# Designing a minibinder against a bacterial FMN reductase

The target was a bacterial NAD(P)H-dependent FMN reductase, an enzyme that reduces flavin mononucleotide. The binder was a 94-residue miniprotein. All structures and binding outcomes here came from computation, not from measurement.

Target sequence: MKKILAFTGSNSKNSINEKLMSTALNTIPSEQIERIVLSEVDLPIFSLQEEQKGFPESLKELFKQFSQADGFIISSPEHNGLPTAFLKNIIDWMSRIDQKFFGEKPVLLLSTSPGRNGGASNLKVLEQLLPIWGGNLTGTFALGSFSHSFDQDSMQITDAKQAIKLEKSVQNFLQILHS

Starting binder sequence: SSDADAFAQRFFRALRREVRGRLRGPADRERFRDVDAKLEDLGSGRRSSEADMLDALQAFADLEARSPPADARVLRQFLFQFVDFLDEYERRAR

The two are predicted to dock like this:
Amino acid sequence: MKKILAFTGSNSKNSINEKLMSTALNTIPSEQIERIVLSEVDLPIFSLQEEQKGFPESLKELFKQFSQADGFIISSPEHNGLPTAFLKNIIDWMSRIDQKFFGEKPVLLLSTSPGRNGGASNLKVLEQLLPIWGGNLTGTFALGSFSHSFDQDSMQITDAKQAIKLEKSVQNFLQILHS
Amino acid sequence: SSDADAFAQRFFRALRREVRGRLRGPADRERFRDVDAKLEDLGSGRRSSEADMLDALQAFADLEARSPPADARVLRQFLFQFVDFLDEYERRAR
């Protein structure tokens, strides 16, 4: 059975990107999904001085989880056109263990925001860099104008076009995962 | 634009042909009646606004949601083609 590691790049478990993640995973059997809360991974801000102290145990555990995954679904909030400093810090640490920490495995990138671009700019940054980290990008999906595009009571995308585009991105990821 | 309109009419005529090729009997024809009518109007140019296209998309999505799994899988592939079309239509109409 293929294993999917799913997480957001947010330091808040109630973020809108966590809600989008839940909707994206809805059609995937729960036994295939390992969902981690990256905000609970205790890592200092990366520096060479911190690295000289050795790899934190939390980092070693995270790398083990990445290594055991067959594919990744990542919801990446946008801060100032970029991934969050929180997600970037995770990437900095992981790359010290193994630059190819995604292991050449499939990656689906998601984002949402209150603005109309839905975090698309940070996804373009990640799309360009992903091969450096051994990620095989299968697709991206950005949901703009979250308060209008997402019904938090039903946990569903309200617009049919966007709902179908997300479903298509997930199905394409699954097709590549199982190929 | 007239290019975007011609592109849309070609797409909806082709999609309608694909849908009709999947109808297996009177029950299918009845279930698809609303979707078929909307695709015909779009393919003929009697309806041509983006709102009309989104209305057809919604009707198609509703049909997929209430269809048996085998039919739903086929309809889902048509829905994926439909959203790809909408992206290209928006690009041409810009």

The site was a helical stretch of the target comprising Ala160, Lys161, Ile164, Lys165, Glu167, Lys168 and Gln171. Its hydrophobic centre, Ile164, was surrounded mostly by charged side chains.

The starting binder met it with helices 3 and 4. Binder residues Leu57, Leu79, Phe80 and Val83 gathered around Ile164, and Leu86 lay against Lys161. The binder's Asp84, Asp87 and Glu90 formed salt bridges with the target lysines, and its Arg76 paired with Glu167. Each variant was made from, and compared with, the best design so far, called the parent.

## Variant 1: glutamate 64 to leucine, arginine 76 to histidine, aspartate 87 to tryptophan

Following these mutations, the predicted complex was far less stable. In the parent, binder Glu64 sat near the like-charged target Glu167, Arg76 formed a salt bridge with that glutamate, and Asp87 paired with target Lys161 and Lys165. The variant could not be placed reliably on the target. Losing salt bridges may have outweighed any relief of repulsion, but no single mutation could be blamed.

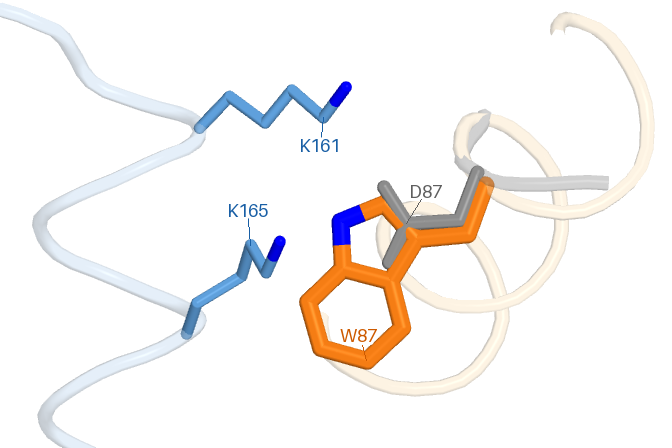
Aspartate 87 to tryptophan, overlaid on the parent's pose near target Lys161 and Lys165, with the old side chain gray, the new one orange and target residues blue. These views use one predicted model apiece and draw its polar contacts as dashes; some don't hold up in repeat predictions, and the text doesn't count them.

## Variant 2: aspartate 84 to isoleucine

With isoleucine at position 84, predicted binding was sharply down. Binder Asp84, on helix 4, had formed a salt bridge with target Lys168, and the variant had no dependable binding pose. Isoleucine offers a lysine's amino group neither charge nor a hydrogen bond, which probably explained the loss.

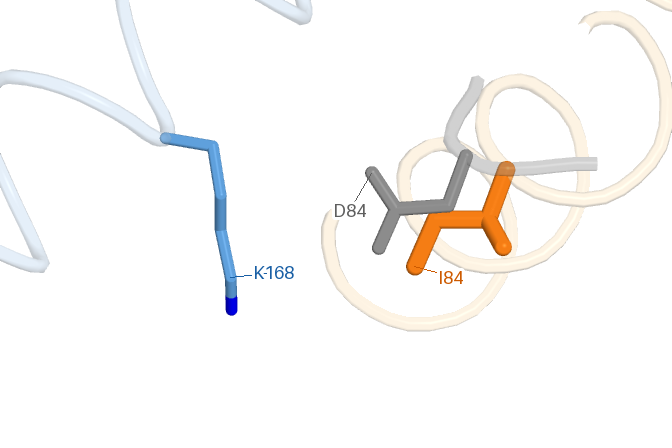
Aspartate 84 to isoleucine, with target Lys168.

## Variant 3: phenylalanine 80 to leucine

This mutation greatly weakened modelled binding. The ring of binder Phe80 had rested against target Ile164, Glu167, Lys168 and Gln171, and with leucine the binder's position became uncertain. Leucine is hydrophobic too, but it probably could not cover the same surface as a broad, flat ring.

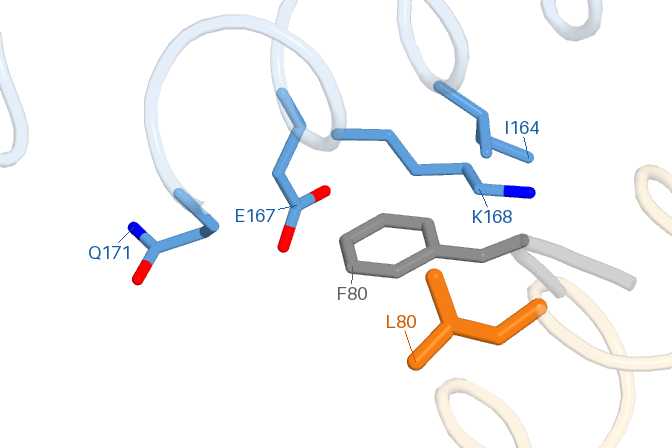
Phenylalanine 80 to leucine, with target Ile164, Glu167, Lys168 and Gln171.

## Variant 4: aspartate 84 to proline

The sequence containing Pro84 was predicted to bind far more loosely. The carboxylate that paired with target Lys168 was gone, and no trustworthy complex emerged. Proline also lacks the backbone NH needed within a helix, so it may have distorted helix 4 as well.

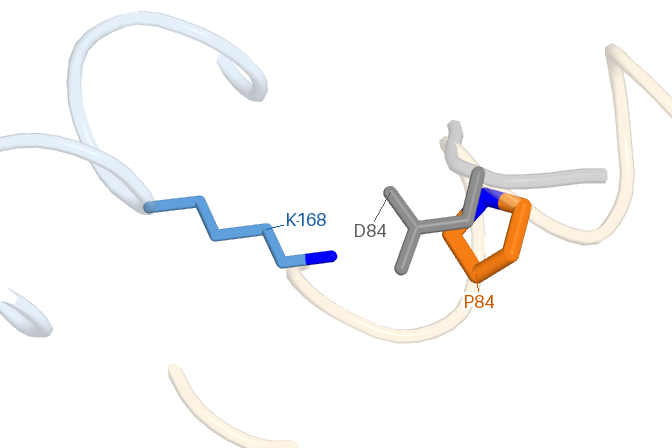
Aspartate 84 to proline, with target Lys168.

## Variant 5: arginine 76 to leucine

In the Leu76 mutant, computed binding was roughly preserved. Binder Arg76 had both leaned on target Glu167 and formed a salt bridge with it, whereas leucine kept only the packing. That salt bridge therefore seemed dispensable. With no gain, the starting design remained the parent.

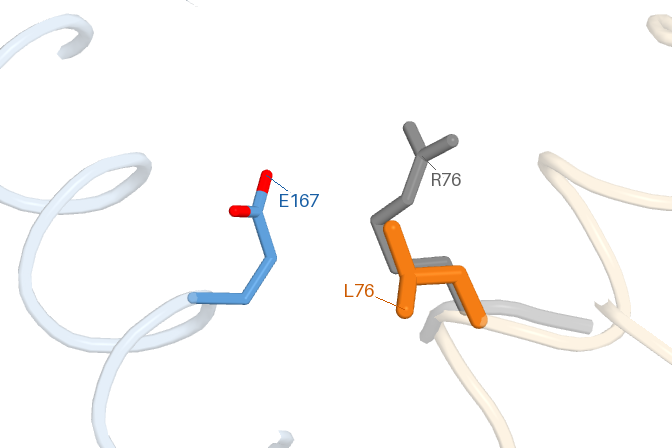
Arginine 76 to leucine, with target Glu167.

## Variant 6: leucine 57 to methionine

With methionine at position 57, the modelled complex was less stable. Binder Leu57, on helix 3, touched target Lys161 and Ile164, and methionine kept these contacts while also reaching Ala160. The contacts did not explain the decline, though a more flexible side chain may cost more to hold in place.

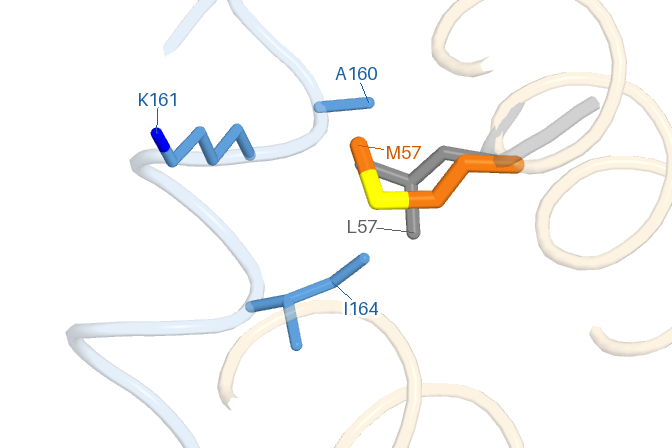
Leucine 57 to methionine, with target Ala160, Lys161 and Ile164.

## Variant 7: arginine 76 to lysine

For this mutation, predicted binding was up. Binder Lys76 lay against target Glu167 and formed a salt bridge with it, just as arginine had. Since uncharged leucine had matched arginine, charge alone was an unlikely explanation, and the contacts left the gain unexplained. This variant became the parent.

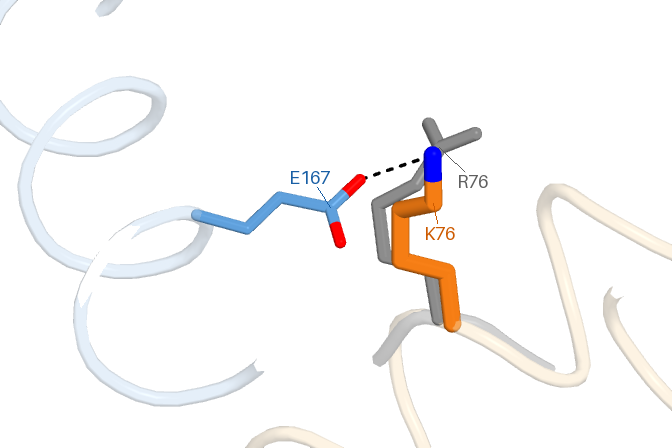
Arginine 76 to lysine, with target Glu167.

## Variant 8: aspartate 84 to asparagine

Asparagine at position 84 weakened predicted binding. Binder Asp84 had packed against target Lys168 and formed a salt bridge with it, while Asn84 made only a hydrogen bond. The two side chains are nearly the same shape, so the result pointed to the value of the negative charge. The remaining hydrogen bond may explain why asparagine cost less than isoleucine or proline had.

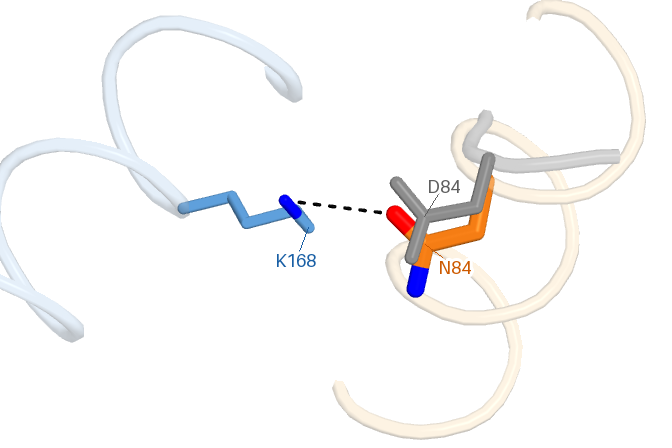
Aspartate 84 to asparagine, with target Lys168.

## Variant 9: phenylalanine 78 to leucine

The sequence containing Leu78 was expected to bind about as tightly as the parent. Although binder position 78 lay on helix 4, neither side chain made lasting contact with the target, which fitted the neutral result. The mutation was not kept.

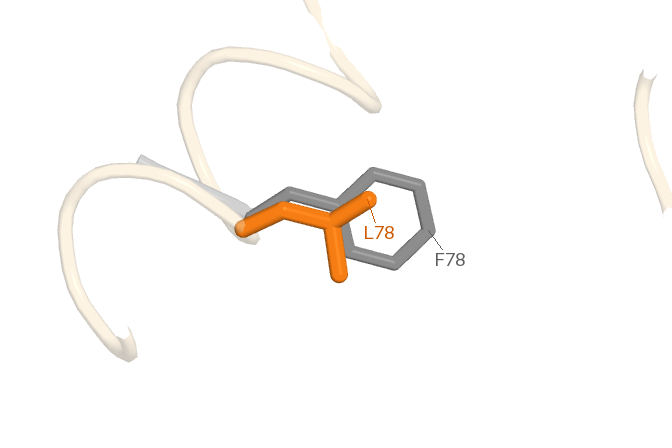
Phenylalanine 78 to leucine, with no target residue close enough to be drawn.

## Variant 10: glutamate 64 to arginine

In the Arg64 mutant, modelled binding was enhanced. Binder Glu64, on helix 3, had no consistent target contact in this parent, though it had been near target Glu167 in the starting design. Arginine formed a salt bridge with Glu167, while binder Lys76 lost its own. The exchange probably paid off because it also replaced a negative charge near the target's glutamate with a positive one. This variant, carrying Lys76 and Arg64, became the parent.

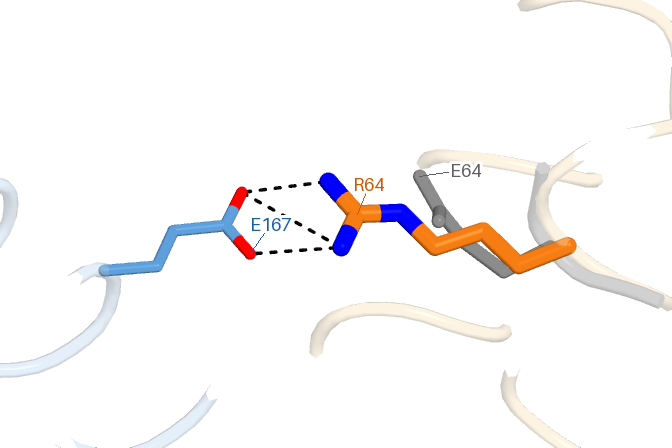
Glutamate 64 to arginine, with target Glu167.

## Variant 11: phenylalanine 60 to leucine, proline 68 to serine, tyrosine 89 to tryptophan

Following these mutations, the computed complex was more stable. Binder position 60 lay on helix 3, position 68 in a loop and position 89 on helix 4, and none engaged the target steadily before or after. An effect on the binder's own packing or flexibility was possible, but the contacts gave no explanation, and no mutation could be singled out. All three were carried into the new parent.

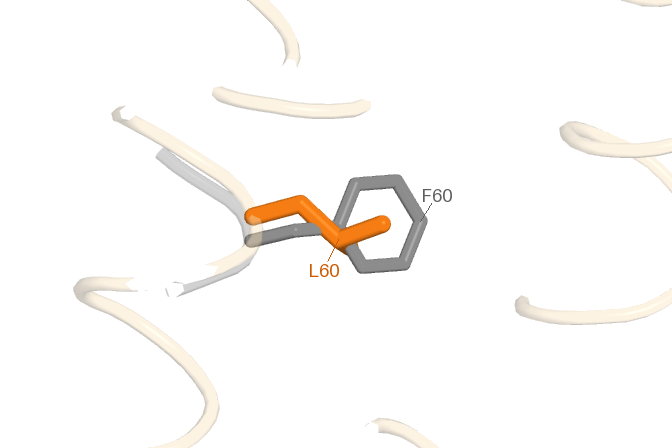
Phenylalanine 60 to leucine, with no target residue near enough to be shown.

## Variant 12: aspartate 84 to asparagine

With Asn84 in the updated parent, predicted binding was down. As in variant 8, the salt bridge to target Lys168 gave way to a hydrogen bond. The same result in a different background supported the inference that this lysine preferred a charged partner.

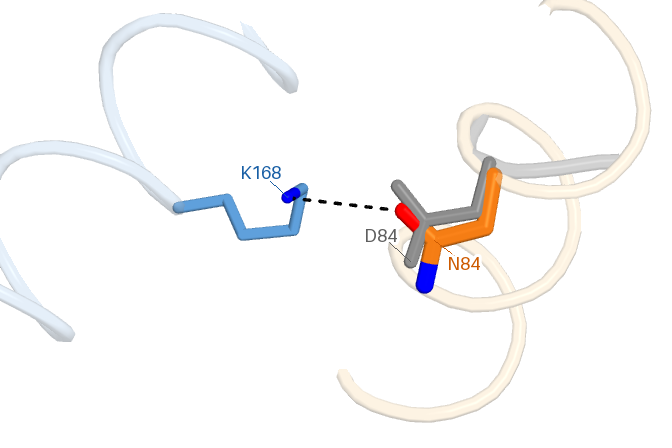
Aspartate 84 to asparagine, beside target Lys168.

## Variant 13: arginine 64 to phenylalanine, phenylalanine 80 to valine, glutamate 90 to leucine

Together, these mutations greatly weakened computed binding. They removed binder Arg64's salt bridge with target Glu167, Glu90's with target Lys161, and the Phe80 ring over target Ile164 and its neighbours. No convincing pose was found. Variant 3 suggested that shrinking Phe80 might have been enough, but the three effects could not be separated.

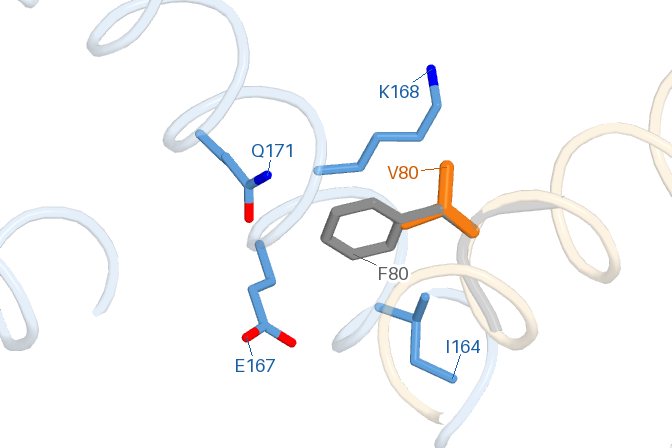
Phenylalanine 80 to valine, overlaid on the parent's pose with target Ile164, Glu167, Lys168 and Gln171.

## Variant 14: leucine 86 to arginine

The sequence containing Arg86 was predicted to bind much more loosely. Binder Leu86 had nestled against target Lys161, whose long hydrocarbon stem can suit a nonpolar neighbour. Arginine instead brought a positive charge close to that lysine, so repulsion and lost packing were the likely causes.

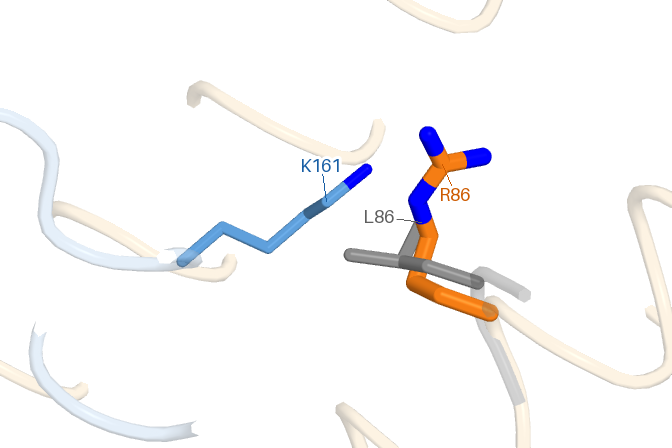
Leucine 86 to arginine, with target Lys161.

## Variant 15: glutamate 50 to leucine, alanine 61 to leucine, phenylalanine 80 to tyrosine

In this triple mutant, expected binding was diminished. Binder Glu50 had only grazed target Lys161, and Leu50 made no lasting contact. Leu61 packed against target Ala160 and Ile164, which alanine had merely brushed. Tyr80 kept the contacts of phenylalanine and added a hydrogen bond to target Glu167. Meanwhile binder Leu54, which had been resting on target Lys161, lost that contact. The added bulk may have shifted helix 3, but no individual mutation could be held responsible.

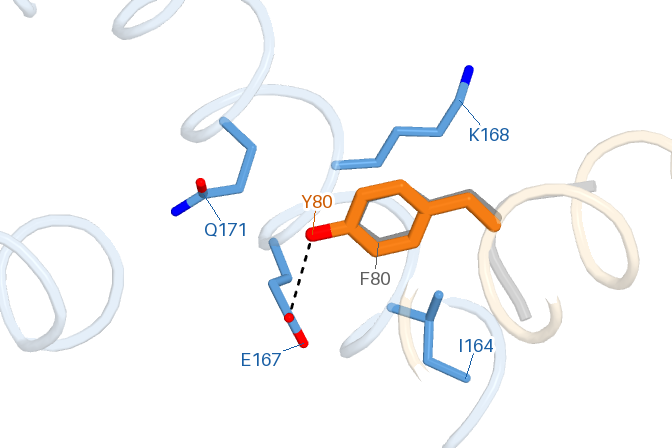
Phenylalanine 80 to tyrosine, with target Ile164, Glu167, Lys168 and Gln171.

## Variant 16: glutamine 77 to alanine

With alanine at position 77, the predicted complex was about equally stable. Binder Gln77 had only fleeting contact with target Gln171, and alanine lost it. This touch at the edge of the site apparently contributed little, and the parent was retained.

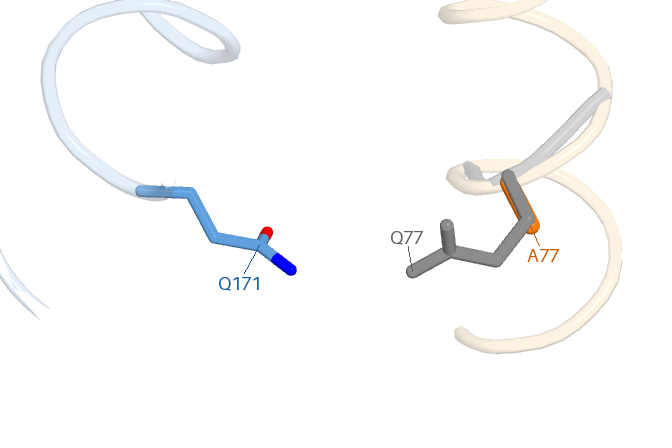
Glutamine 77 to alanine, with target Gln171.

## Variant 17: valine 83 to tryptophan

For this mutation, modelled binding was steeply down. Binder Val83 had fitted among target Lys161, Ile164 and Lys165. Tryptophan kept those contacts, reached Lys168 and formed a hydrogen bond with the backbone of Lys161. Binder Gln58 also gained one with the backbone of target Ala160, but binder Asp87 lost its salt bridge with Lys165. The large indole probably forced the interface to rearrange, at a cost the new contacts did not repay.

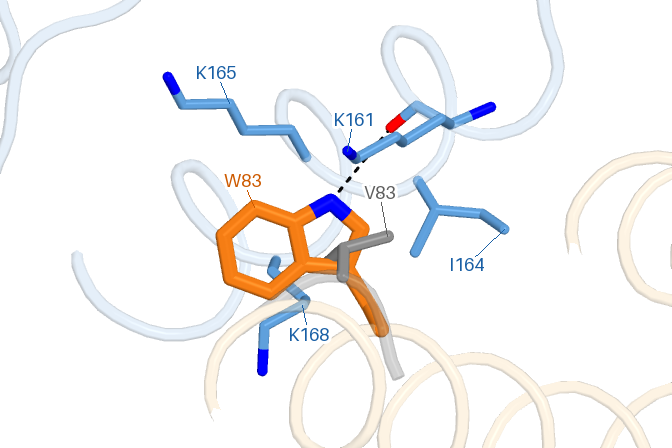
Valine 83 to tryptophan, with target Lys161, Ile164, Lys165 and Lys168.

## The final design

The best design was variant 11, which differed from the start by Leu60, Arg64, Ser68, Lys76 and Trp89. It was predicted to bind far better than the starting design, with a confidently modelled interface. In that model, binder Arg64 paired with target Glu167, and Lys76 formed a hydrogen bond with target Gln171.

Final binder sequence: SSDADAFAQRFFRALRREVRGRLRGPADRERFRDVDAKLEDLGSGRRSSEADMLDALQALADLRARSSPADARVLKQFLFQFVDFLDEWERRAR

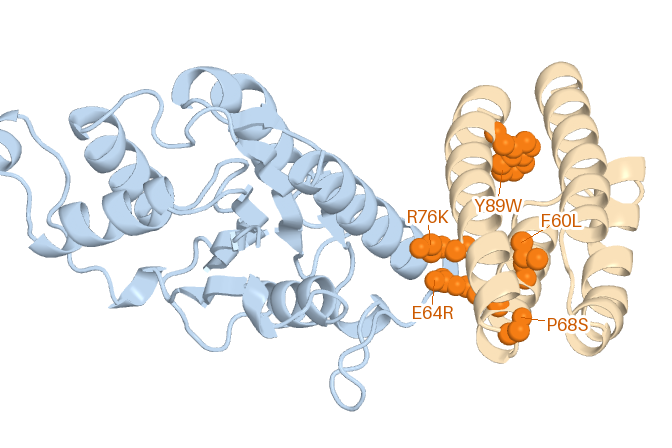
The final complex, with the target pale blue, the binder pale orange and side chains that differ from the start shown as orange spheres.

## What the target wanted from a binder

The predictions favored a closely fitted hydrophobic patch around target Ile164, with the binder's aromatic Phe80, compact Val83 and Leu57, supported by Leu79. Binder Leu54 and Leu86 added nonpolar packing against target Lys161.

Around that patch they favored complementary charges. Binder position 84 did best as aspartate, facing target Lys168, and position 64 as arginine, facing target Glu167. Lysine was preferred at position 76, although its salt bridge was not retained. Binder Asp87 and Glu90 paired with target Lys161, and Asp87 also with Lys165, but neither acid was mutated alone.

The changes to avoid, by these predictions, were neutralizing position 84, shrinking the ring at 80, crowding 83, putting methionine at 57 and placing a positive charge at 86. Extra contacts did not by themselves mean stronger predicted binding.